User: The target is single-stranded DNA-binding protein from Lacticaseibacillus: MNNVNLIGRIATDVKTGNGVVSSLLAVHRIYHSQDGQDTDFIPLSVFGHQADNFEKMVKKGQMIGIDGSIKTSEYIDKSTGEKKYGWSVALSHFYLLDSGHHDASPKA

The starting nanobody, numbered sequentially rather than by an antibody scheme, is: QLQLVESGGGLVQAGGSMRLSCAASRNIADYDVGWHRQAPGKQRELVAKILLTRKYYADSVKGRFTISRDNTKNTVYLQMNSLKVEDTAVYYCAAEDILGILTYWGQGTQVTVSS

Predicted complex (target, then binder):
Amino acid sequence: MNNVNLIGRIATDVKTGNGVVSSLLAVHRIYHSQDGQDTDFIPLSVFGHQADNFEKMVKKGQMIGIDGSIKTSEYIDKSTGEKKYGWSVALSHFYLLDSGHHDASPKA
Amino acid sequence: QLQLVESGGGLVQAGGSMRLSCAASRNIADYDVGWHRQAPGKQRELVAKILLTRKYYADSVKGRFTISRDNTKNTVYLQMNSLKVEDTAVYYCAAEDILGILTYWGQGTQVTVSS
Repeated sequence: MNNVNLIGRIATDVKTGNGVVSSLLAVHRIYHSQDGQDTDFIPLSVFGHQADNFEKMVKKGQMIGIDGSIKTSEYIDKSTGEKKYGWSVALSHFYLLDSGHHDASPKA
Repeated sequence: QLQLVESGGGLVQAGGSMRLSCAASRNIADYDVGWHRQAPGKQRELVAKILLTRKYYADSVKGRFTISRDNTKNTVYLQMNSLKVEDTAVYYCAAEDILGILTYWGQGTQVTVSS
């Protein structure tokens, strides 16, 4: 089972490239870590029809809920030749949680 | 096409301070920006990274180096204090996109710490 549910604020402008819409979700930590940081920045990737909706409806600073799955990727850094691993939450649904909004992402 | 240009390197005595700058050709507020260094005959190593409010430091520089950014100038800084001869290296700026797929590198700036 690969299921992720998060609530947070959009921390970056929504970016579109190569058929992928992306942003970072700021998720507040319940407890302060030893490194003194209180926020996780979770990369979101959005594909297909939901990507169009996300790009149109979602702006930096908005509070959203999401459900999706962790997606990993692997590539070779061209400048160093070293293998690198990336990850993101591949979004299935999103929900605008700001006051006065009742809009929700359509089901796929 | 993101271009990164490092500056501020040079010769400094041990115990001294130096500030490196990484100027970007466009807005990098949303990029994971870091400083890496490569000493002669060694592999390139991560020194510090900054993403929004989150900062990371390698154990070898923690407490001596400070990474910061000025998004109005599209610039990331590395303040290096209490420099040691072991800090001698070419320092590179790197910016990673949100998904970590694309990494953009500068050409590097030499830092030489003399005893």

Every structure and binding effect here is computed, not measured.

What does Arg54Gln/Lys55Gln/Ile101Asp in the binder do to affinity?

Advisor: The starting design has no reliable pose, so what the old residues touch is unknown. Predicted affinity falls. The mutant removes positive charge from CDR2 and adds an acid to CDR3, but remains unplaced, so no contact explains the drop.

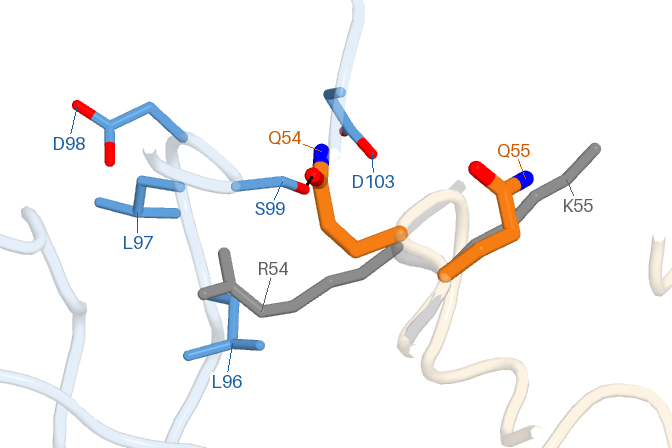
Arg54Gln/Lys55Gln near target Leu96, Leu97 and Asp98, with the old binder overlaid on the mutant's pose, old side chains gray, new ones orange and target residues blue. The close-ups each come from a single predicted structure, whose polar contacts are dashed; only those that persist from model to model count as bonds in the text.

User: Does Asp30Lys/Arg54Leu/Leu99Lys reduce the starting design's binding?

Advisor: Yes, it is predicted to. Lysines replace a CDR1 acid and a hydrophobic CDR3 residue, while CDR2 loses a charge. No dependable pose emerges to show which matters.

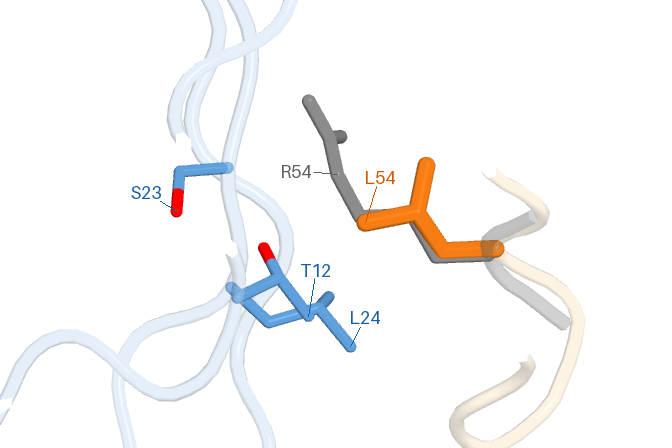
Arg54Leu near target Thr12, Ser23 and Leu24, overlaid in the mutant's pose.

User: Tell me whether Asp30Tyr/Ile101Trp affects binding.

Advisor: It seems to: modelled binding weakens relative to the start. Large aromatics can bury plenty of surface, but adding these to CDR1 and CDR3 yields no convincing interface.

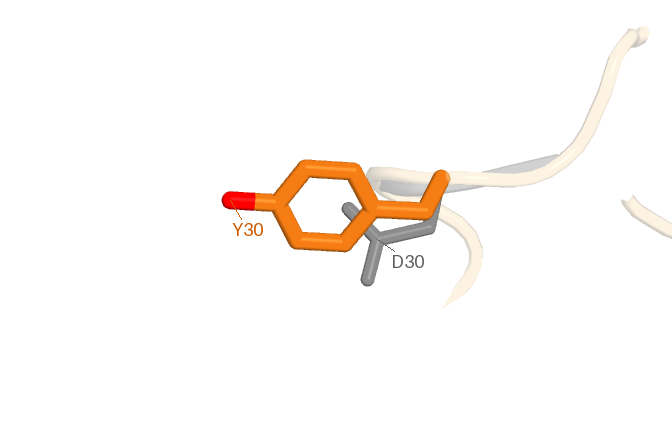
Asp30Tyr, overlaid in the mutant's pose, with no target residue close enough to draw.

User: Say whether Lys55Thr/Glu96Asp raises binding.

Advisor: It doesn't; it lowers predicted binding. CDR2 trades a long, charged side chain for a small polar one, and a CDR3 acid shortens. The placement is too uncertain to suggest a cause.

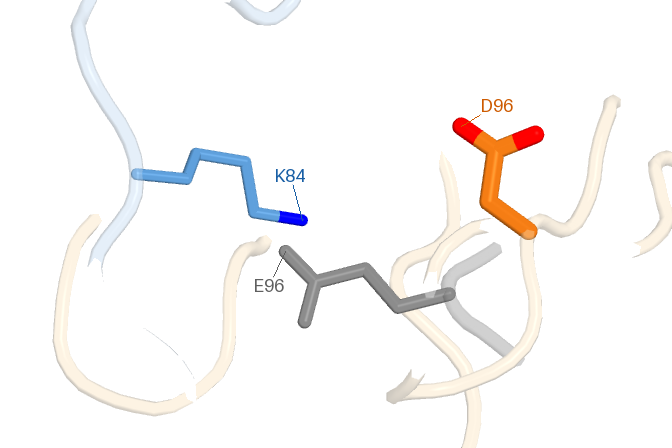
Glu96Asp near target Lys84.

User: By your best estimate, does Asp30Lys/Glu96Trp/Thr103His strengthen, weaken or preserve binding?

Advisor: Weakens, by this prediction. Removing acids from CDR1 and CDR3 and adding bulky rings to the latter still leaves the contacts unresolved.

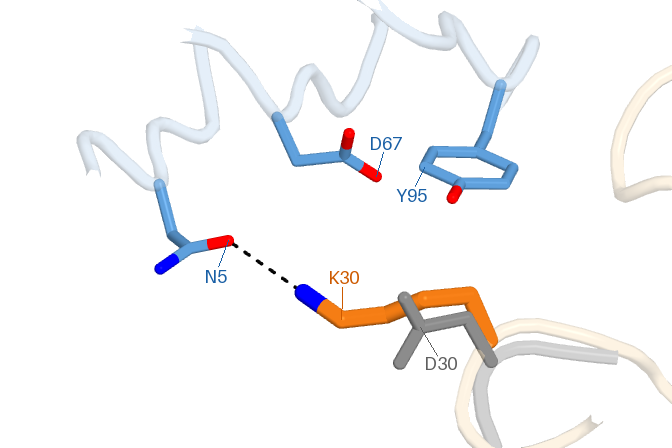
Asp30Lys near target Asn5, Asp67 and Tyr95, overlaid in the mutant's pose.

User: What does Lys55Glu/Thr103Glu do to affinity?

Advisor: It reduces computed affinity. Making CDR2 and CDR3 more negative at these positions does not settle the binder on a site.

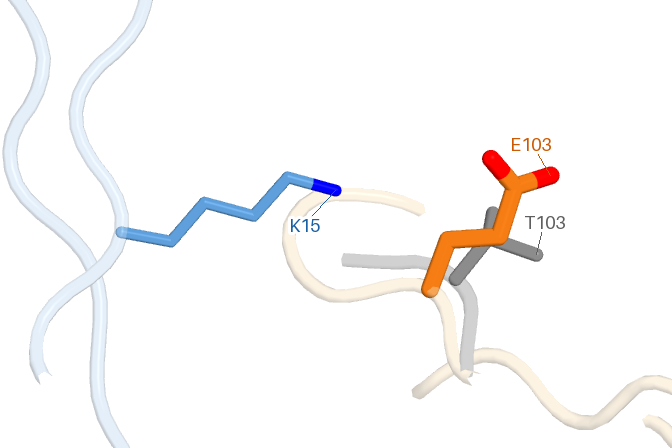
Thr103Glu near target Lys15, overlaid in the mutant's pose.

User: Does Leu51Val/Thr103Phe reduce binding?

Advisor: Yes, in the prediction. A CDR2 hydrophobic residue shrinks and CDR3 gains an aromatic, with no trustworthy pose to interpret. The starting sequence remains the best design so far.

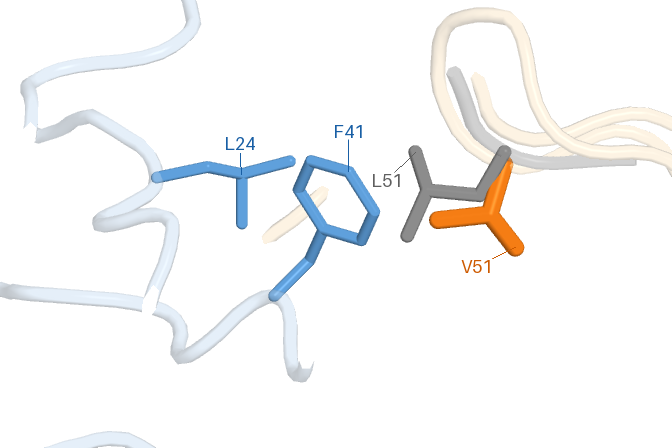
Leu51Val near target Leu24 and Phe41.

User: Tell me whether Gly100Arg/Ile101Glu affects binding.

Advisor: These CDR3 neighbours have no known contacts beforehand. It seems to: predicted binding improves greatly, and the binder now has a defined pose. Its Arg100 hydrogen bonds to the backbone of target Thr16, despite lying near the positive charge of target Lys15. Its Glu101 hydrogen bonds to target Ser73 and packs against target Tyr75.

Long polar side chains plausibly anchor the loop by reaching separate target strands, and replacing glycine may also stiffen it. The substitutions arrive together, so neither earns sole credit. Both carry forward in the best design so far.

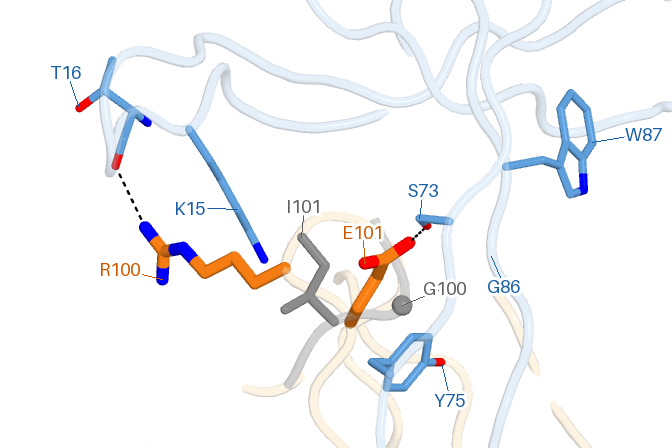
Gly100Arg/Ile101Glu with target Lys15, Thr16, Ser73 and Tyr75.

User: Say whether adding Leu51Met/Arg54Lys/Leu99Tyr raises binding.

Advisor: Binder Leu51 rests on target Leu24 and Phe41, and binder Arg54 on target Gln37 and Phe41, near the target's like-charged Arg29. Binder Leu99 nestles among target Lys15, Ser22, Ser23, Leu24 and Pro43.

The mutant lowers predicted binding sharply, and the defined pose is lost. Tyrosine may be too large for the niche leucine fills, though the CDR2 substitutions could also be responsible.

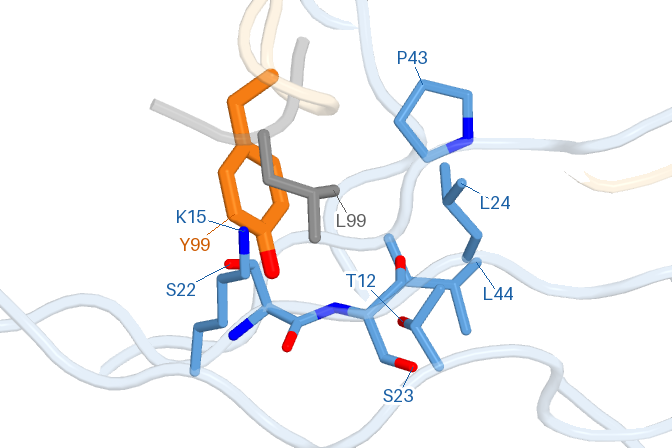
Leu99Tyr, overlaid on the earlier pose, among target Lys15, Ser22, Leu24 and Pro43.

User: Would you estimate that Asp30Ala/Arg100Gly strengthens, weakens or preserves binding?

Advisor: Binder Asp30 lies against target Thr12, and binder Arg100 bonds to the target's Thr16 backbone. Binding weakens greatly, by this computed estimate, and placement becomes uncertain even though binder Glu101 remains. That fits an anchoring role for arginine, but the simultaneous loss of aspartate prevents a clean test.

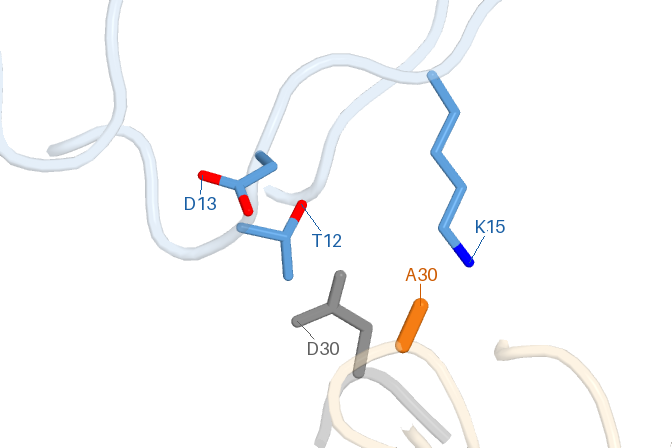
Asp30Ala, overlaid on the earlier pose, near target Thr12, Asp13 and Lys15.

User: What does Tyr31Ala/Leu51Gln do to affinity?

Advisor: Binder Tyr31, in CDR1, only grazes target Lys15, while binder Leu51 covers target Leu24 and Phe41. Expected affinity drops steeply, and no reliable pose remains. Polar glutamine probably suits that hydrophobic patch poorly, and removing the tyrosine ring might also disturb the binder's loops.

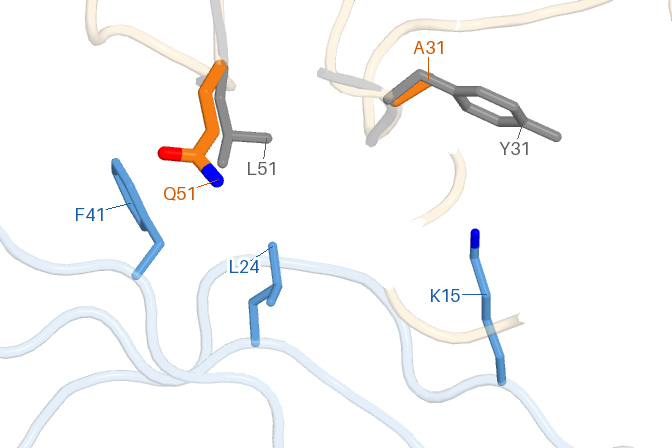
Tyr31Ala/Leu51Gln with target Lys15, Leu24 and Phe41.

User: Does Thr53Ile/Lys55His/Glu101Leu reduce binding?

Advisor: In the binder's CDR2, Thr53 brushes target Gln37 and Phe41, and Lys55 makes a backbone hydrogen bond to that glutamine. Binder Glu101 engages target Ser73 and Tyr75.

Yes, predicted binding is much reduced, with no clear placement. Leucine's side chain cannot hydrogen bond to the serine, which is one plausible cause alongside the CDR2 changes.

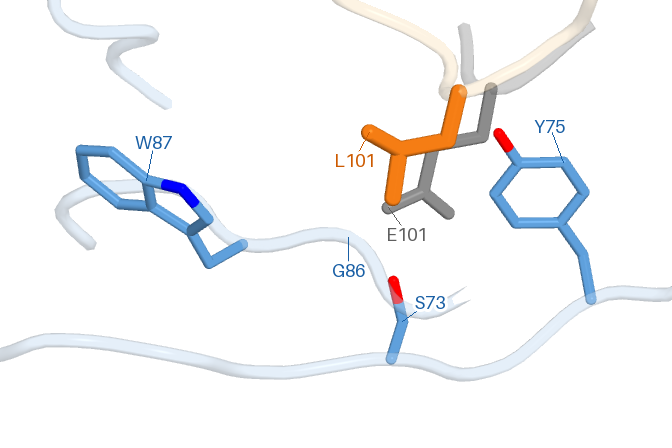
Glu101Leu with target Ser73, Tyr75, Gly86 and Trp87.

User: Tell me whether Ile98Met/Glu101Tyr affects binding.

Advisor: Binder Ile98 sits against target Leu24, and binder Glu101 meets target Ser73 and Tyr75. It seems to: modelled binding weakens, though a pose survives.

The methionine finds no lasting contact. The new tyrosine still leans on target Tyr75 but lacks the bond to target Ser73. Hydrogen bonds from binder Glu96 to target Tyr75 and from binder Thr103 to target Lys84 also disappear. Aromatic packing apparently cannot make up for these losses along CDR3.

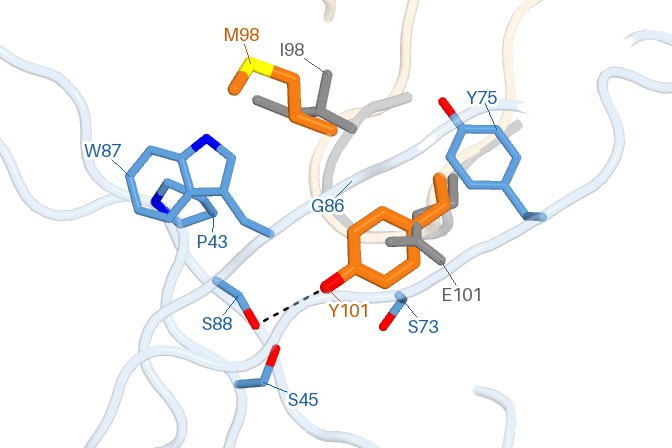
Ile98Met/Glu101Tyr with target Pro43, Ser73, Tyr75 and Trp87.

User: Say whether Leu51Ile/Leu99Ile/Glu101Ser raises binding.

Advisor: The binder's Leu51 and Leu99 both touch target Leu24, and its Glu101 reaches target Ser73 and Tyr75. It doesn't; computed binding is far lower, and the pose is no longer dependable. Isoleucine branches closer to the backbone than leucine, so shape may matter beyond hydrophobicity. Alternatively, serine may be too short to stand in for glutamate.

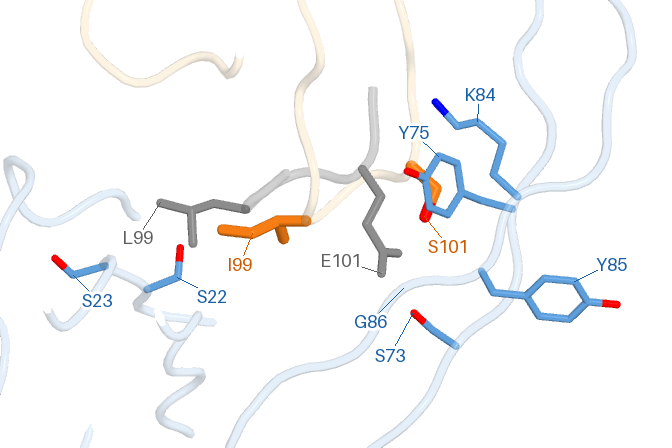
Leu99Ile/Glu101Ser, overlaid on the earlier pose, near target Ser22, Ser23, Ser73 and Tyr75.

User: What is your best estimate for Lys55Ile/Glu96Leu/Leu102Glu: does it strengthen, weaken or preserve binding?

Advisor: Binder Lys55 has the backbone bond to target Gln37. Binder Glu96 hydrogen bonds to target Tyr75 and forms a salt bridge with target Lys84, while binder Leu102 just skims that tyrosine.

It strengthens binding, by this prediction. Binder Ile55 keeps the backbone bond, Leu96 only grazes the target tyrosine, and Glu102 has no consistent partner. The salt bridge and tyrosine hydrogen bond are gone, as is the bond from binder Thr103 to target Lys84, so these contacts do not explain the gain. The substitutions join Gly100Arg/Ile101Glu in the best design so far.

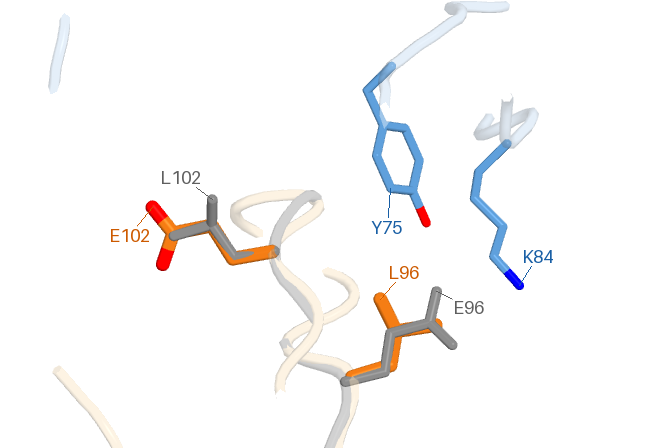
Glu96Leu/Leu102Glu with target Tyr75 and Lys84.

User: What does Glu101Ile/Thr103His do to that design's affinity?

Advisor: Binder Glu101 still engages target Ser73 and Tyr75, while binder Thr103 packs against and hydrogen bonds to target Asp77. The mutant greatly reduces predicted affinity.

The isoleucine lies on target Tyr75 and Gly86 without bonding to Ser73. The histidine keeps the contacts with target Asp77 and adds a hydrogen bond to target Tyr75. Elsewhere, binder Ile98 shifts from target Pro43 to Leu24, and binder Trp105 loses its hydrogen bond to target Asp77. Losing the serine bond may be costly: every mutant replacing Glu101 fares worse, although none changes it alone.

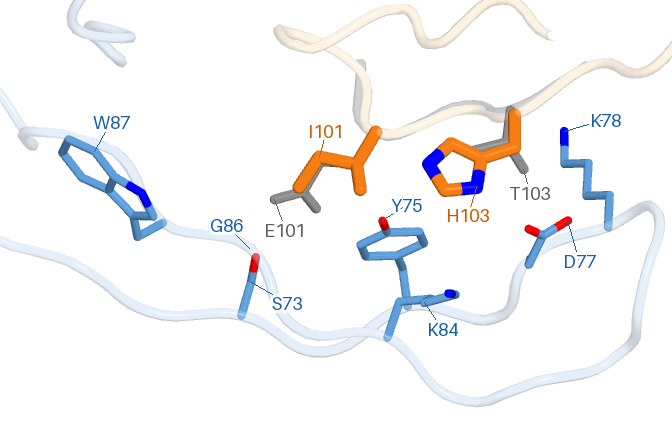
Glu101Ile/Thr103His with target Ser73, Tyr75, Asp77 and Gly86.

User: Does Arg54Asn/Ile55Ser/Leu99Asp reduce binding?

Advisor: Binder Arg54 lies along target Gln37 and Phe41, binder Ile55 has the backbone bond to that glutamine, and binder Leu99 fills the niche by target Leu24 and Pro43.

Yes, modelled binding falls sharply, and the binder cannot be placed with confidence. Burying an aspartate in a partly hydrophobic niche is probably unfavorable, and the shorter asparagine may give up arginine's packing.

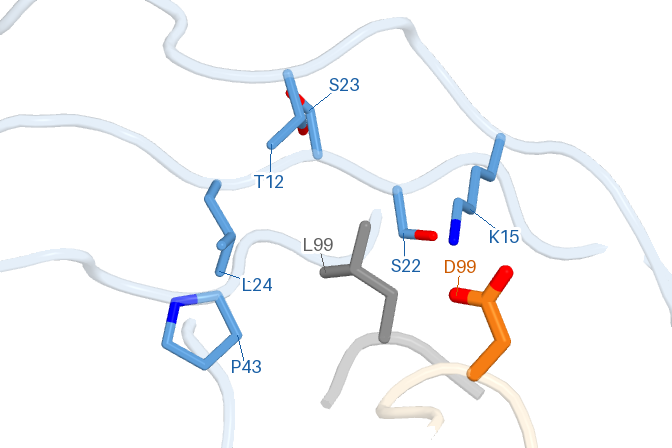
Leu99Asp, overlaid on the earlier pose, among target Lys15, Ser22, Leu24 and Pro43.

User: Which design is best overall?

Advisor: The one carrying Lys55Ile/Glu96Leu/Gly100Arg/Ile101Glu/Leu102Glu: QLQLVESGGGLVQAGGSMRLSCAASRNIADYDVGWHRQAPGKQRELVAKILLTRIYYADSVKGRFTISRDNTKNTVYLQMNSLKVEDTAVYYCAALDILREETYWGQGTQVTVSS

It is predicted to bind far better than the start, with moderate confidence in its interface.

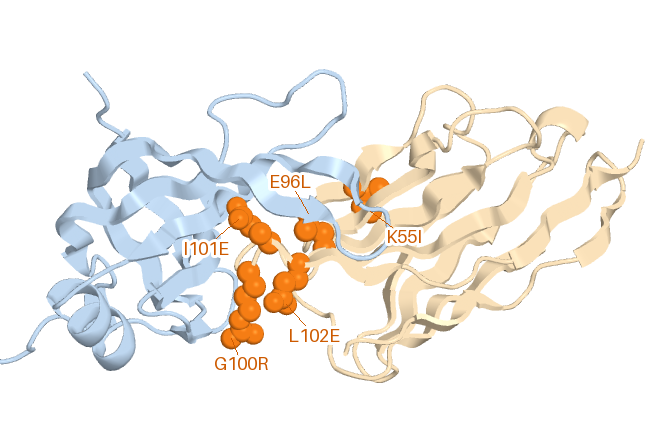
The whole final complex, with the target pale blue, the binder pale orange and substituted side chains as orange spheres.

User: What does this target want from a binder?

Advisor: The predictions favor a CDR3 that combines hydrophobic packing with long polar side chains. Binder Leu99 fills the niche formed by target Lys15, Ser22, Ser23, Leu24 and Pro43, with binder Ile98 also against the proline. Binder Arg100 reaches the target's Thr16 backbone, and binder Glu101 engages target Ser73 and Tyr75. That pair brings the largest predicted gain.

Around this core, the binder's acidic Asp30 and Asp97 form salt bridges with target Lys15, perhaps offsetting the nearby arginine's charge. Binder Thr103 and framework Trp105 donate hydrogen bonds to target Asp77, and the tryptophan also rests on target Ser79 and Thr80. In CDR2, Leu51 and Leu52 cover the target's hydrophobic Leu24 and Phe41, respectively, and the long Arg54 lies along target Gln37 and Phe41. Binder position 55 keeps its backbone bond as either lysine or isoleucine, and the salt bridge to target Lys84 appears dispensable.

Since the evidence comes from combined substitutions, each position's role is an inference. With that limit, the predictions favor keeping Arg54, Arg100 and Glu101, and avoiding polar, bulkier or differently shaped replacements for the binder's Leu51 and Leu99.